Q: The target is a DUF4154 domain-containing protein from Sphingomonadaceae. Its sequence: MAPLKSDRLWRRWLRRTVALLATSGLAFAAPAAAPLPLEQAIKASYITKFAPFVDWPVTAFASSASPFMICLTGRDAYGAVLEEVARGQKVRGRAMQIRRVGDAAPPGGCHILVLGTAPSDTILGQVAGQPVLTVADKGAGVDGSMIRFVRQAGRVRFEIDNGAARAAHLTISSKLLGLAVAVNK

The starting minibinder: MVKEAVKYLNNILEYYFEKVKKKGMSLKELKKELKKHYPDAIKEAVMIFIKLEEEEEKKKKKKKKKKKKKK

Predicted starting complex, target first:
Amino acid sequence: MAPLKSDRLWRRWLRRTVALLATSGLAFAAPAAAPLPLEQAIKASYITKFAPFVDWPVTAFASSASPFMICLTGRDAYGAVLEEVARGQKVRGRAMQIRRVGDAAPPGGCHILVLGTAPSDTILGQVAGQPVLTVADKGAGVDGSMIRFVRQAGRVRFEIDNGAARAAHLTISSKLLGLAVAVNK
Amino acid sequence: MVKEAVKYLNNILEYYFEKVKKKGMSLKELKKELKKHYPDAIKEAVMIFIKLEEEEEKKKKKKKKKKKKKK
């Protein structure tokens, strides 16, 4: 039932785009439904799904009731998408909260730091050694993040720098490492 | 558009989580069905999310068994 429902909703979404192309092929090389919002939704969903497979030291949390903090820095680090994906979700019994931060490193208030475009050149240095999982798109002007999204053959995949994660006292499960297209040990 | 994309992806995930978890659909069957209905970007993401969800469920079951044994 749901594949038919999802298929119809997905086809309806695509048909709105394709309908612009139905006119005699004049539509110009119409943008074949650039699924940028879908790609952002996939990346945001990966970020929330990675969290159960990474172990933070207990000292990274102020209490057993403290939220799990996902921080955003740089221009448009998919904040609206992350808020929508994380709405009502928990990880290890902790509510997920999204927090925008500026050019300064959050002082112990982040478990994941998502870097958008044009982040501060110093932000990775400011969180170095802290148990903060850093996530960015590969080639977004920041080369030192622990998880990097890559696009391969129209698919969203990711690379993991496990050495950097261990240096930050994070343990990434072998199950997550096995899904990455490249792992730096 | 962003909100609609998130809902679309979540609906697909909920459906296939239930099929795999409650109806016993294998990962091989899942891959075939996704290939029939969805573009490669969706297929790849759904396969990864379901693999991660299965691993998380296995960890929860192991913890429950250990608690029962110790009691």
């Amino acid at each position: 039932m749901a594949p038919l429902k999802s298929d119809r909703l997905w086809r309806r979404w695509l048909r709105r785009t394709v309908a612009l192309l139905a006119t005699s092929g004049l539509a110009f090389a119409a943008p074949a439904a650039a699924p940028l919002p879908l790609e952002q939704a996939i990346k945001a969903s990966y970020i929330t799904k990675f969290a159960p497979f990474v172990d933070w030291p207990v000292t990274a949390f102020a209490s057993s009731a403290s939220p799990f903090m996902i921080c955003l820095t740089g221009r448009d680090a998919y904040g609206a998408v992350l808020e929508e994906v994380a709405r009502g979700q928990k990880v290890r019994g902790r509510a997920m909260q999204i927090r925008r931060v500026g050019d300064a490193a959050p002082p112990g208030g982040c478990h994941i730091l998502v870097l958008g475009t044009a982040p501060s050149d110093t932000i990775l240095g400011q969180v170095a050694g802290q148990p903060v999982l850093t996530v960015a798109d590969k080639g977004a002007g920041v080369d030192g993040s622990m998880i990097r999204f890559v696009r391969q053959a129209g698919r969203v995949r990711f690379e993991i720098d496990n050495g950097a994660a261990r240096a930050a006292h994070l343990t990434i499960s072998s199950k997550l490492l096995g899904l990455a297209v490249a792992v730096n040990k | 558009m962003v909100k609609e994309a998130v809902k679309y992806l979540n609906n697909i995930l909920e459906y296939y989580f239930e099929k795999v978890k409650k109806k016993g659909m294998s990962l091989k069957e899942l891959k075939k069905e996704l290939k029939k209905h969805y573009p490669d970007a969706i297929k790849e993401a759904v396969m990864i999310f379901i693999k991660l969800e299965e691993e998380e469920e296995k960890k929860k079951k192991k913890k429950k068994k250990k608690k029962k044994k110790k009691k």

Where do they meet?

A: The binder's first and third helices cover a largely helical site. The target offers nonpolar surface at Leu38, Ile42, Tyr46, Phe53 and Val81, and positive charges at Lys49, Arg155 and Arg157. All structures and binding changes here are computed, not measured.

Q: What does Ala41Glu do to the binder?

A: Predicted binding is much stronger, making this the current lead. In helix 3, alanine only grazes the target's Ile42 and Gly154, whereas glutamate rests against Ile42, despite nearing the negative Glu39. The pose shifts, bringing binder Ile48 against target Arg157 and binder Phe49 against Ile42. Better seating may outweigh the repulsion.

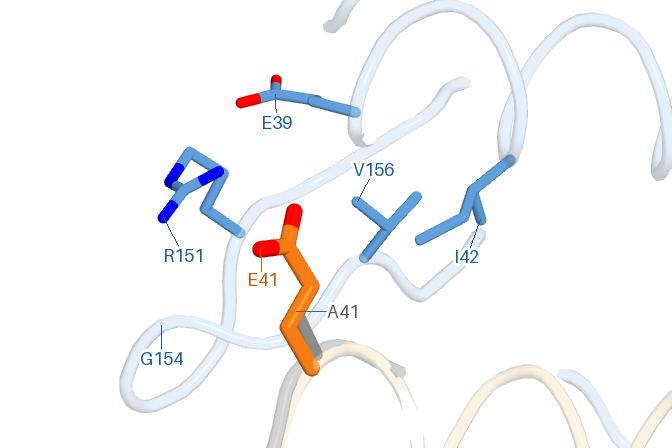
Ala41Glu, with the old side chain gray, the new one orange, and target residues including Glu39, Ile42 and Arg151 blue. Only one of the repeated predictions is pictured each time, with dashes for its possible hydrogen bonds; the text follows the consensus of the predictions, so the two can differ.

Q: With Glu41 kept, what about Ala5Gly/Lys51Leu?

A: This variant scores below the lead. Glycine in helix 1 gives up alanine's contact with target Pro37, position 51 loses a faint touch on target Leu179, and the binder moves. Glycine may also loosen the helix, though neither edit is isolated.

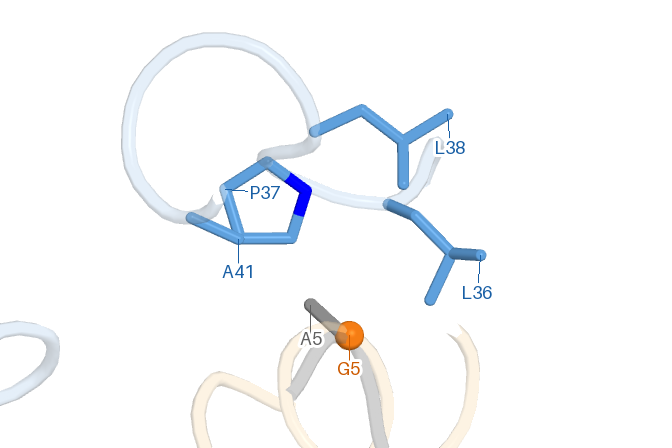
Ala5Gly beside target Leu36, Pro37, Leu38 and Ala41.

Q: And Met1Ile/Tyr8Asn?

A: It is expected to be a far weaker binder. In the lead, Met1 lies against target Leu36 and Tyr8 against target Leu38. The variant cannot be placed reliably, so lost nonpolar cover is only a plausible cause.

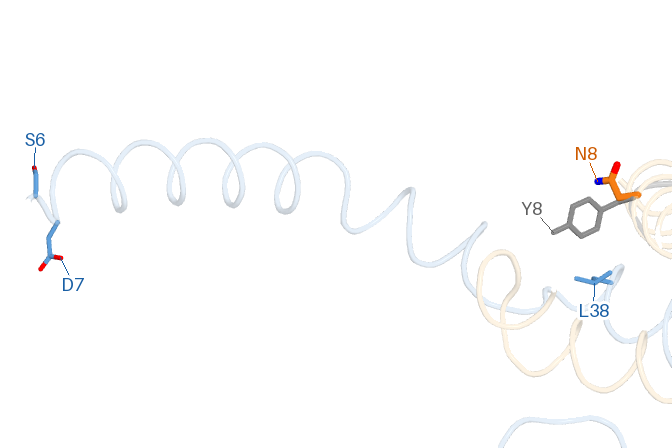
Tyr8Asn with target Ser6, Asp7 and Leu38.

Q: How does Val2Ile/Ala45Val fare?

A: Predicted binding is weaker. Ile2 still meets target Ala80 and Val81, while Val45 reaches target Tyr46 as well as Ile42. The binder shifts, gaining salt bridges to target Arg151 and Arg155, but its Ile48 leaves Arg157, its Phe49 leaves Ile42, and its Lys59 loses a hydrogen bond. The extra bulk may disturb the fit.

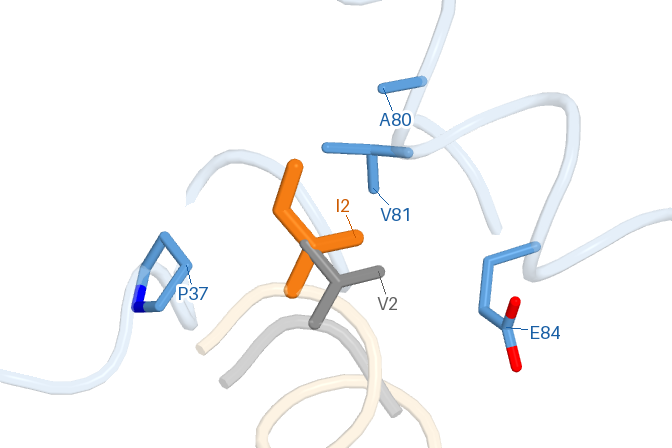
Val2Ile among target Pro37, Ala80, Val81 and Glu84.

Q: What happens with Leu9Phe/Lys59Met?

A: It scores above the lead and replaces it. Phe9 keeps target Ile42 and exchanges Ala41 for Ser45. Position 59 trades a hydrogen bond to the target's Pro52 backbone for contact with Phe53, whose ring suits methionine. In the adjusted pose, binder Leu52 and Glu56 engage target Lys49. Either edit could be responsible.

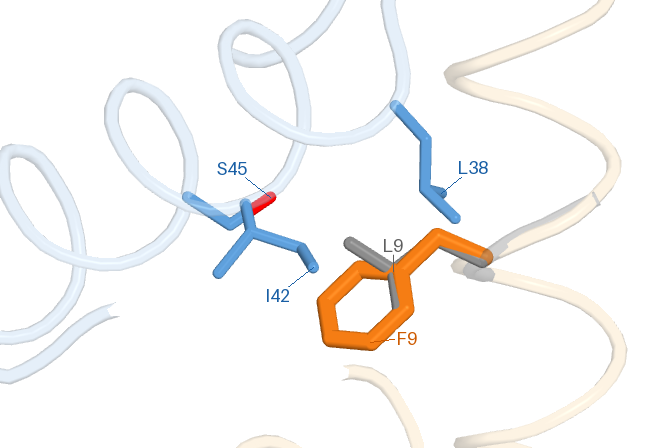
Leu9Phe near target Leu38, Ile42 and Ser45, with the old binder overlaid on the new pose.

Q: From there, what about Met59Gln/Lys60Gly?

A: Weaker binding is predicted. Polar glutamine only skims target Phe53, where methionine sits snugly, and the pose changes. Position 60 has no lasting target contact either way, but glycine could destabilize helix 3.

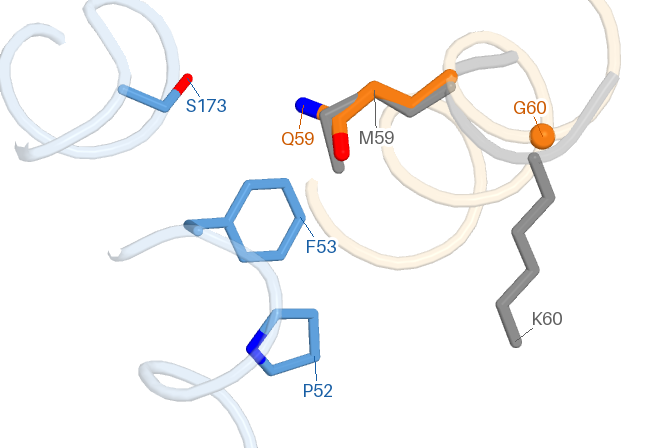
Met59Gln/Lys60Gly near target Pro52, Phe53 and Ser173, with the old binder overlaid on the new pose.

Q: Does Glu14Ile change anything?

A: Predicted binding is about the same, so the lead stays. Neither side chain at this helix 1 position engages the target consistently.

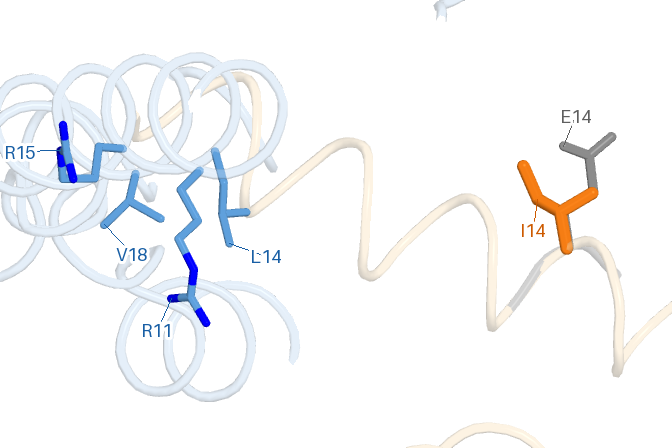
Glu14Ile with target Arg11, Leu14, Arg15 and Val18.

Q: What about Ala5Leu?

A: It scores below the lead. Leucine keeps alanine's contact with target Pro37 and adds Leu38 and Ala41, but the binder is displaced. The space may be too tight for it.

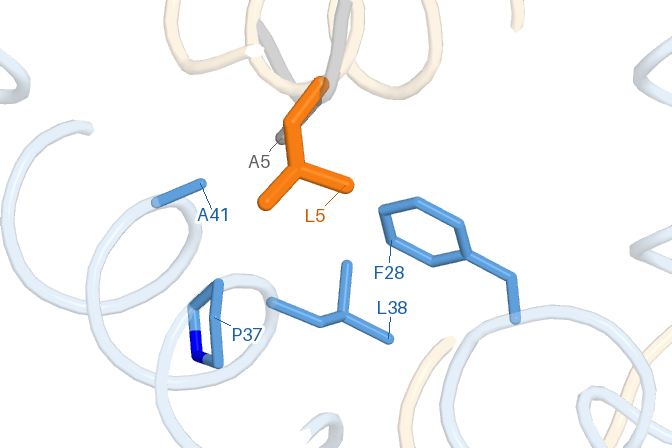
Ala5Leu near target Pro37, Leu38 and Ala41, with the old binder overlaid on the new pose.

Q: And Phe9Leu/Phe49Leu?

A: This is expected to be a stronger binder and becomes the current lead, retaining Glu41 and Met59. Position 9 returns to leucine and to target Ala41 and Ile42. Leu49 meets target Ser45, Tyr46 and Lys49 just as phenylalanine does, while binder Leu52 leaves Lys49. The contacts don't clearly explain the gain.

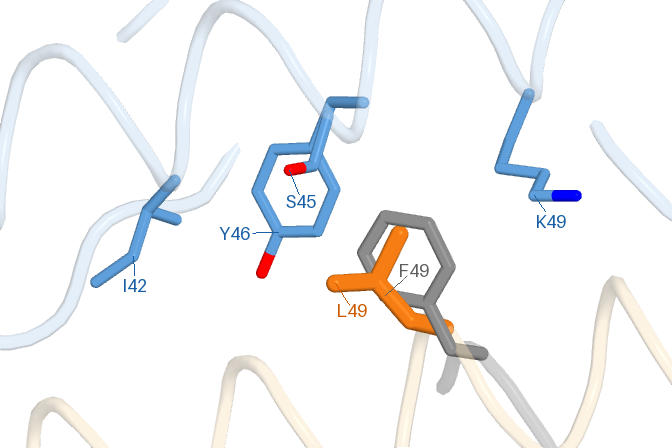
Phe49Leu against target Ile42, Ser45, Tyr46 and Lys49.

Q: How does Lys3His/Glu53Ser compare?

A: It scores level with the lead and is not kept. His3 adds a hydrogen bond to the existing contact with target Glu84. Ser53 replaces a salt bridge to target Lys49 with a hydrogen bond. The effects may be small or may cancel.

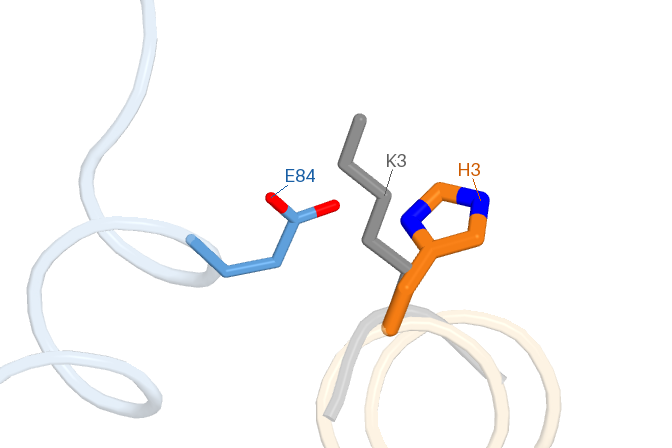
Lys3His beside target Glu84.

Q: What does Val2Thr do?

A: Predicted binding hardly moves, and valine stays. Threonine, similar in shape but more polar, keeps target Val81 while losing Ala80 and Glu84, suggesting those contacts are dispensable.

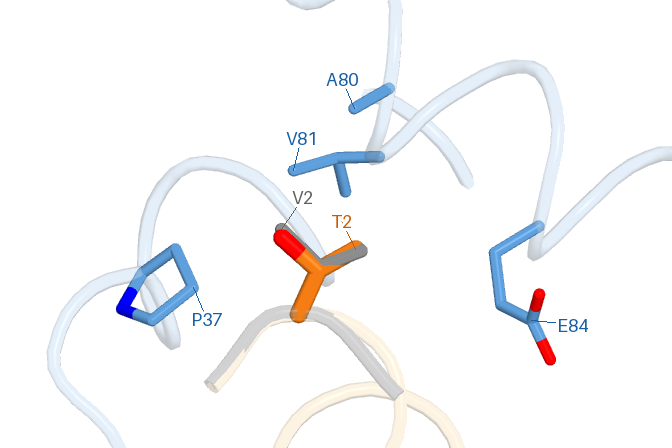
Val2Thr among target Pro37, Ala80, Val81 and Glu84.

Q: And Glu44Asp/Glu53Ser?

A: The prediction is essentially unchanged, as is the lead. Shorter Asp44 no longer lies along target Arg157 but preserves their salt bridge and its contact with Arg155. Ser53 again hydrogen bonds to target Lys49. Keeping these polar partners may be enough.

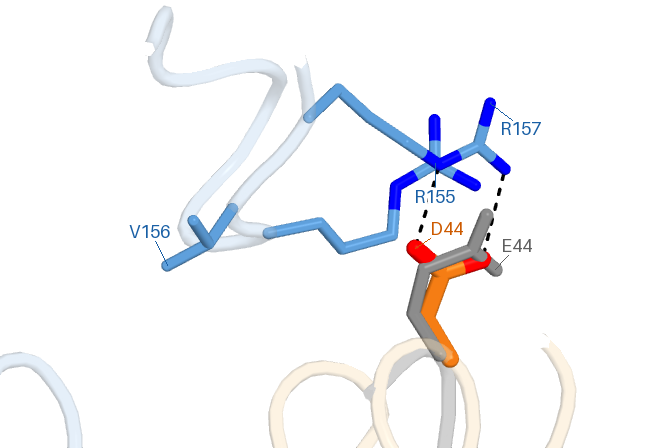
Glu44Asp beside target Arg155, Val156 and Arg157.

Q: What comes of Ala5Asn?

A: It roughly ties with the lead, which keeps alanine. Asparagine swaps nonpolar contact with target Pro37 for a hydrogen bond to its backbone and reaches Leu38. That bond might offset the added size, which leucine's side chain cannot do.

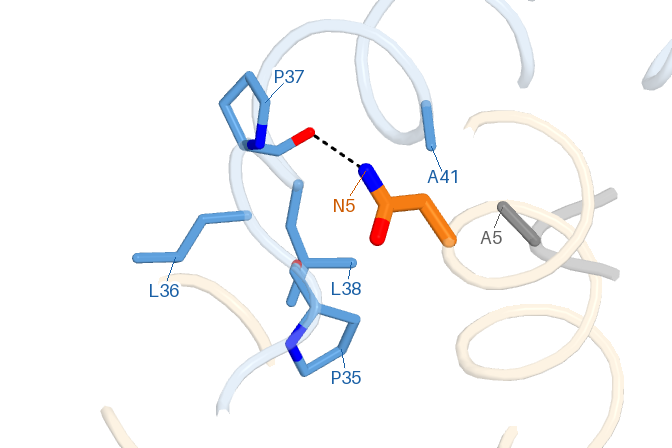
Ala5Asn near target Pro37, Leu38 and Ala41.

Q: What about Ala45Asp/Leu52Arg?

A: Predicted binding is far weaker, with no dependable pose. In the lead, Ala45 rests on target Ile42, and Leu52 on target Phe53 and Leu179. Burying charges against these nonpolar groups is probably costly, though either edit could dominate.

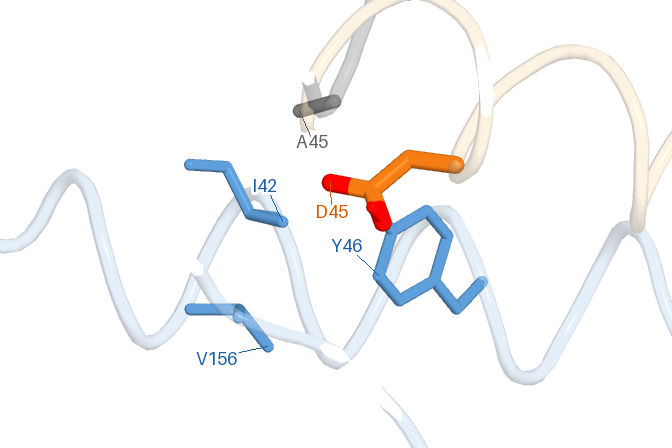
Ala45Asp near target Ile42, Tyr46 and Val156, with the variant overlaid on the earlier design's pose.

Q: And Val2Thr/Glu44Asp?

A: It scores about even, leaving the lead in place. Thr2 again retains only target Val81, and Asp44 still pairs with target Arg157. Elsewhere, binder Tyr8 and Ile42 gain contacts with target Pro35 and Leu38 respectively, while binder Asp40 stops resting on Arg155.

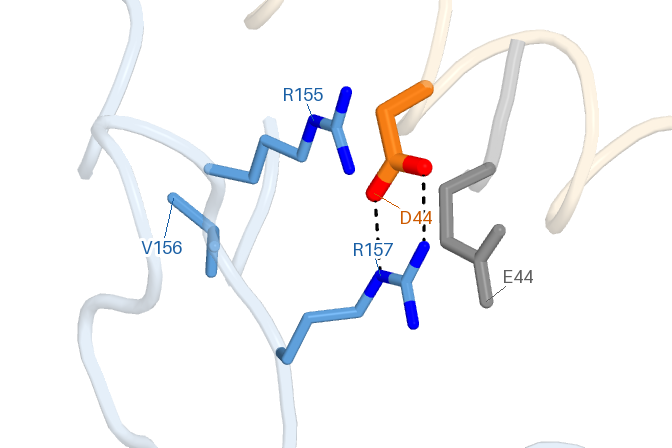
Glu44Asp with target Arg155, Val156 and Arg157.

Q: Which design is best overall?

A: The one carrying Ala41Glu/Phe49Leu/Lys59Met, with a confidently modelled interface and much stronger predicted binding than the start. Its sequence: MVKEAVKYLNNILEYYFEKVKKKGMSLKELKKELKKHYPDEIKEAVMILIKLEEEEEKMKKKKKKKKKKKK

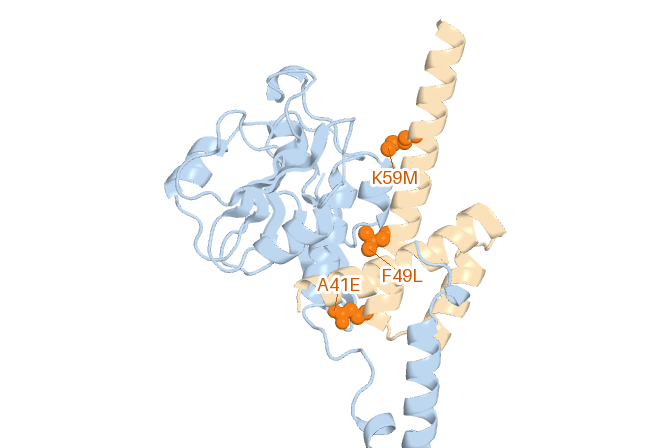
The final complex, with the target pale blue, the binder pale orange, and side chains differing from the start as orange spheres.

Q: What does this target want from a binder?

A: The predictions favor a nonpolar face on helix 3: binder Ala45 against target Ile42, Ile48 and Leu49 against Tyr46, and Leu52 and Met59 against Phe53. Helix 1 adds Val2, Ala5, Tyr8 and Leu9, meeting target Val81, Pro37, Leu38 and Ile42 respectively.

Acidic binder residues border that face. Glu41, the only edit to show a gain alone, touches target Ile42 and, in the final model, pairs with Arg151. Binder Asp40 and Glu44 pair with target Arg155 and Arg157, and Glu53 and Glu56 with Lys49.

The binder appears to tolerate Thr2, Asn5, Asp44 and Ser53. The predictions disfavor leucine at 5 and, judging only from paired edits, glycine in the helices, extra bulk at 2 and 45, polar replacements for Tyr8 and Met59, and especially charges at 45 and 52.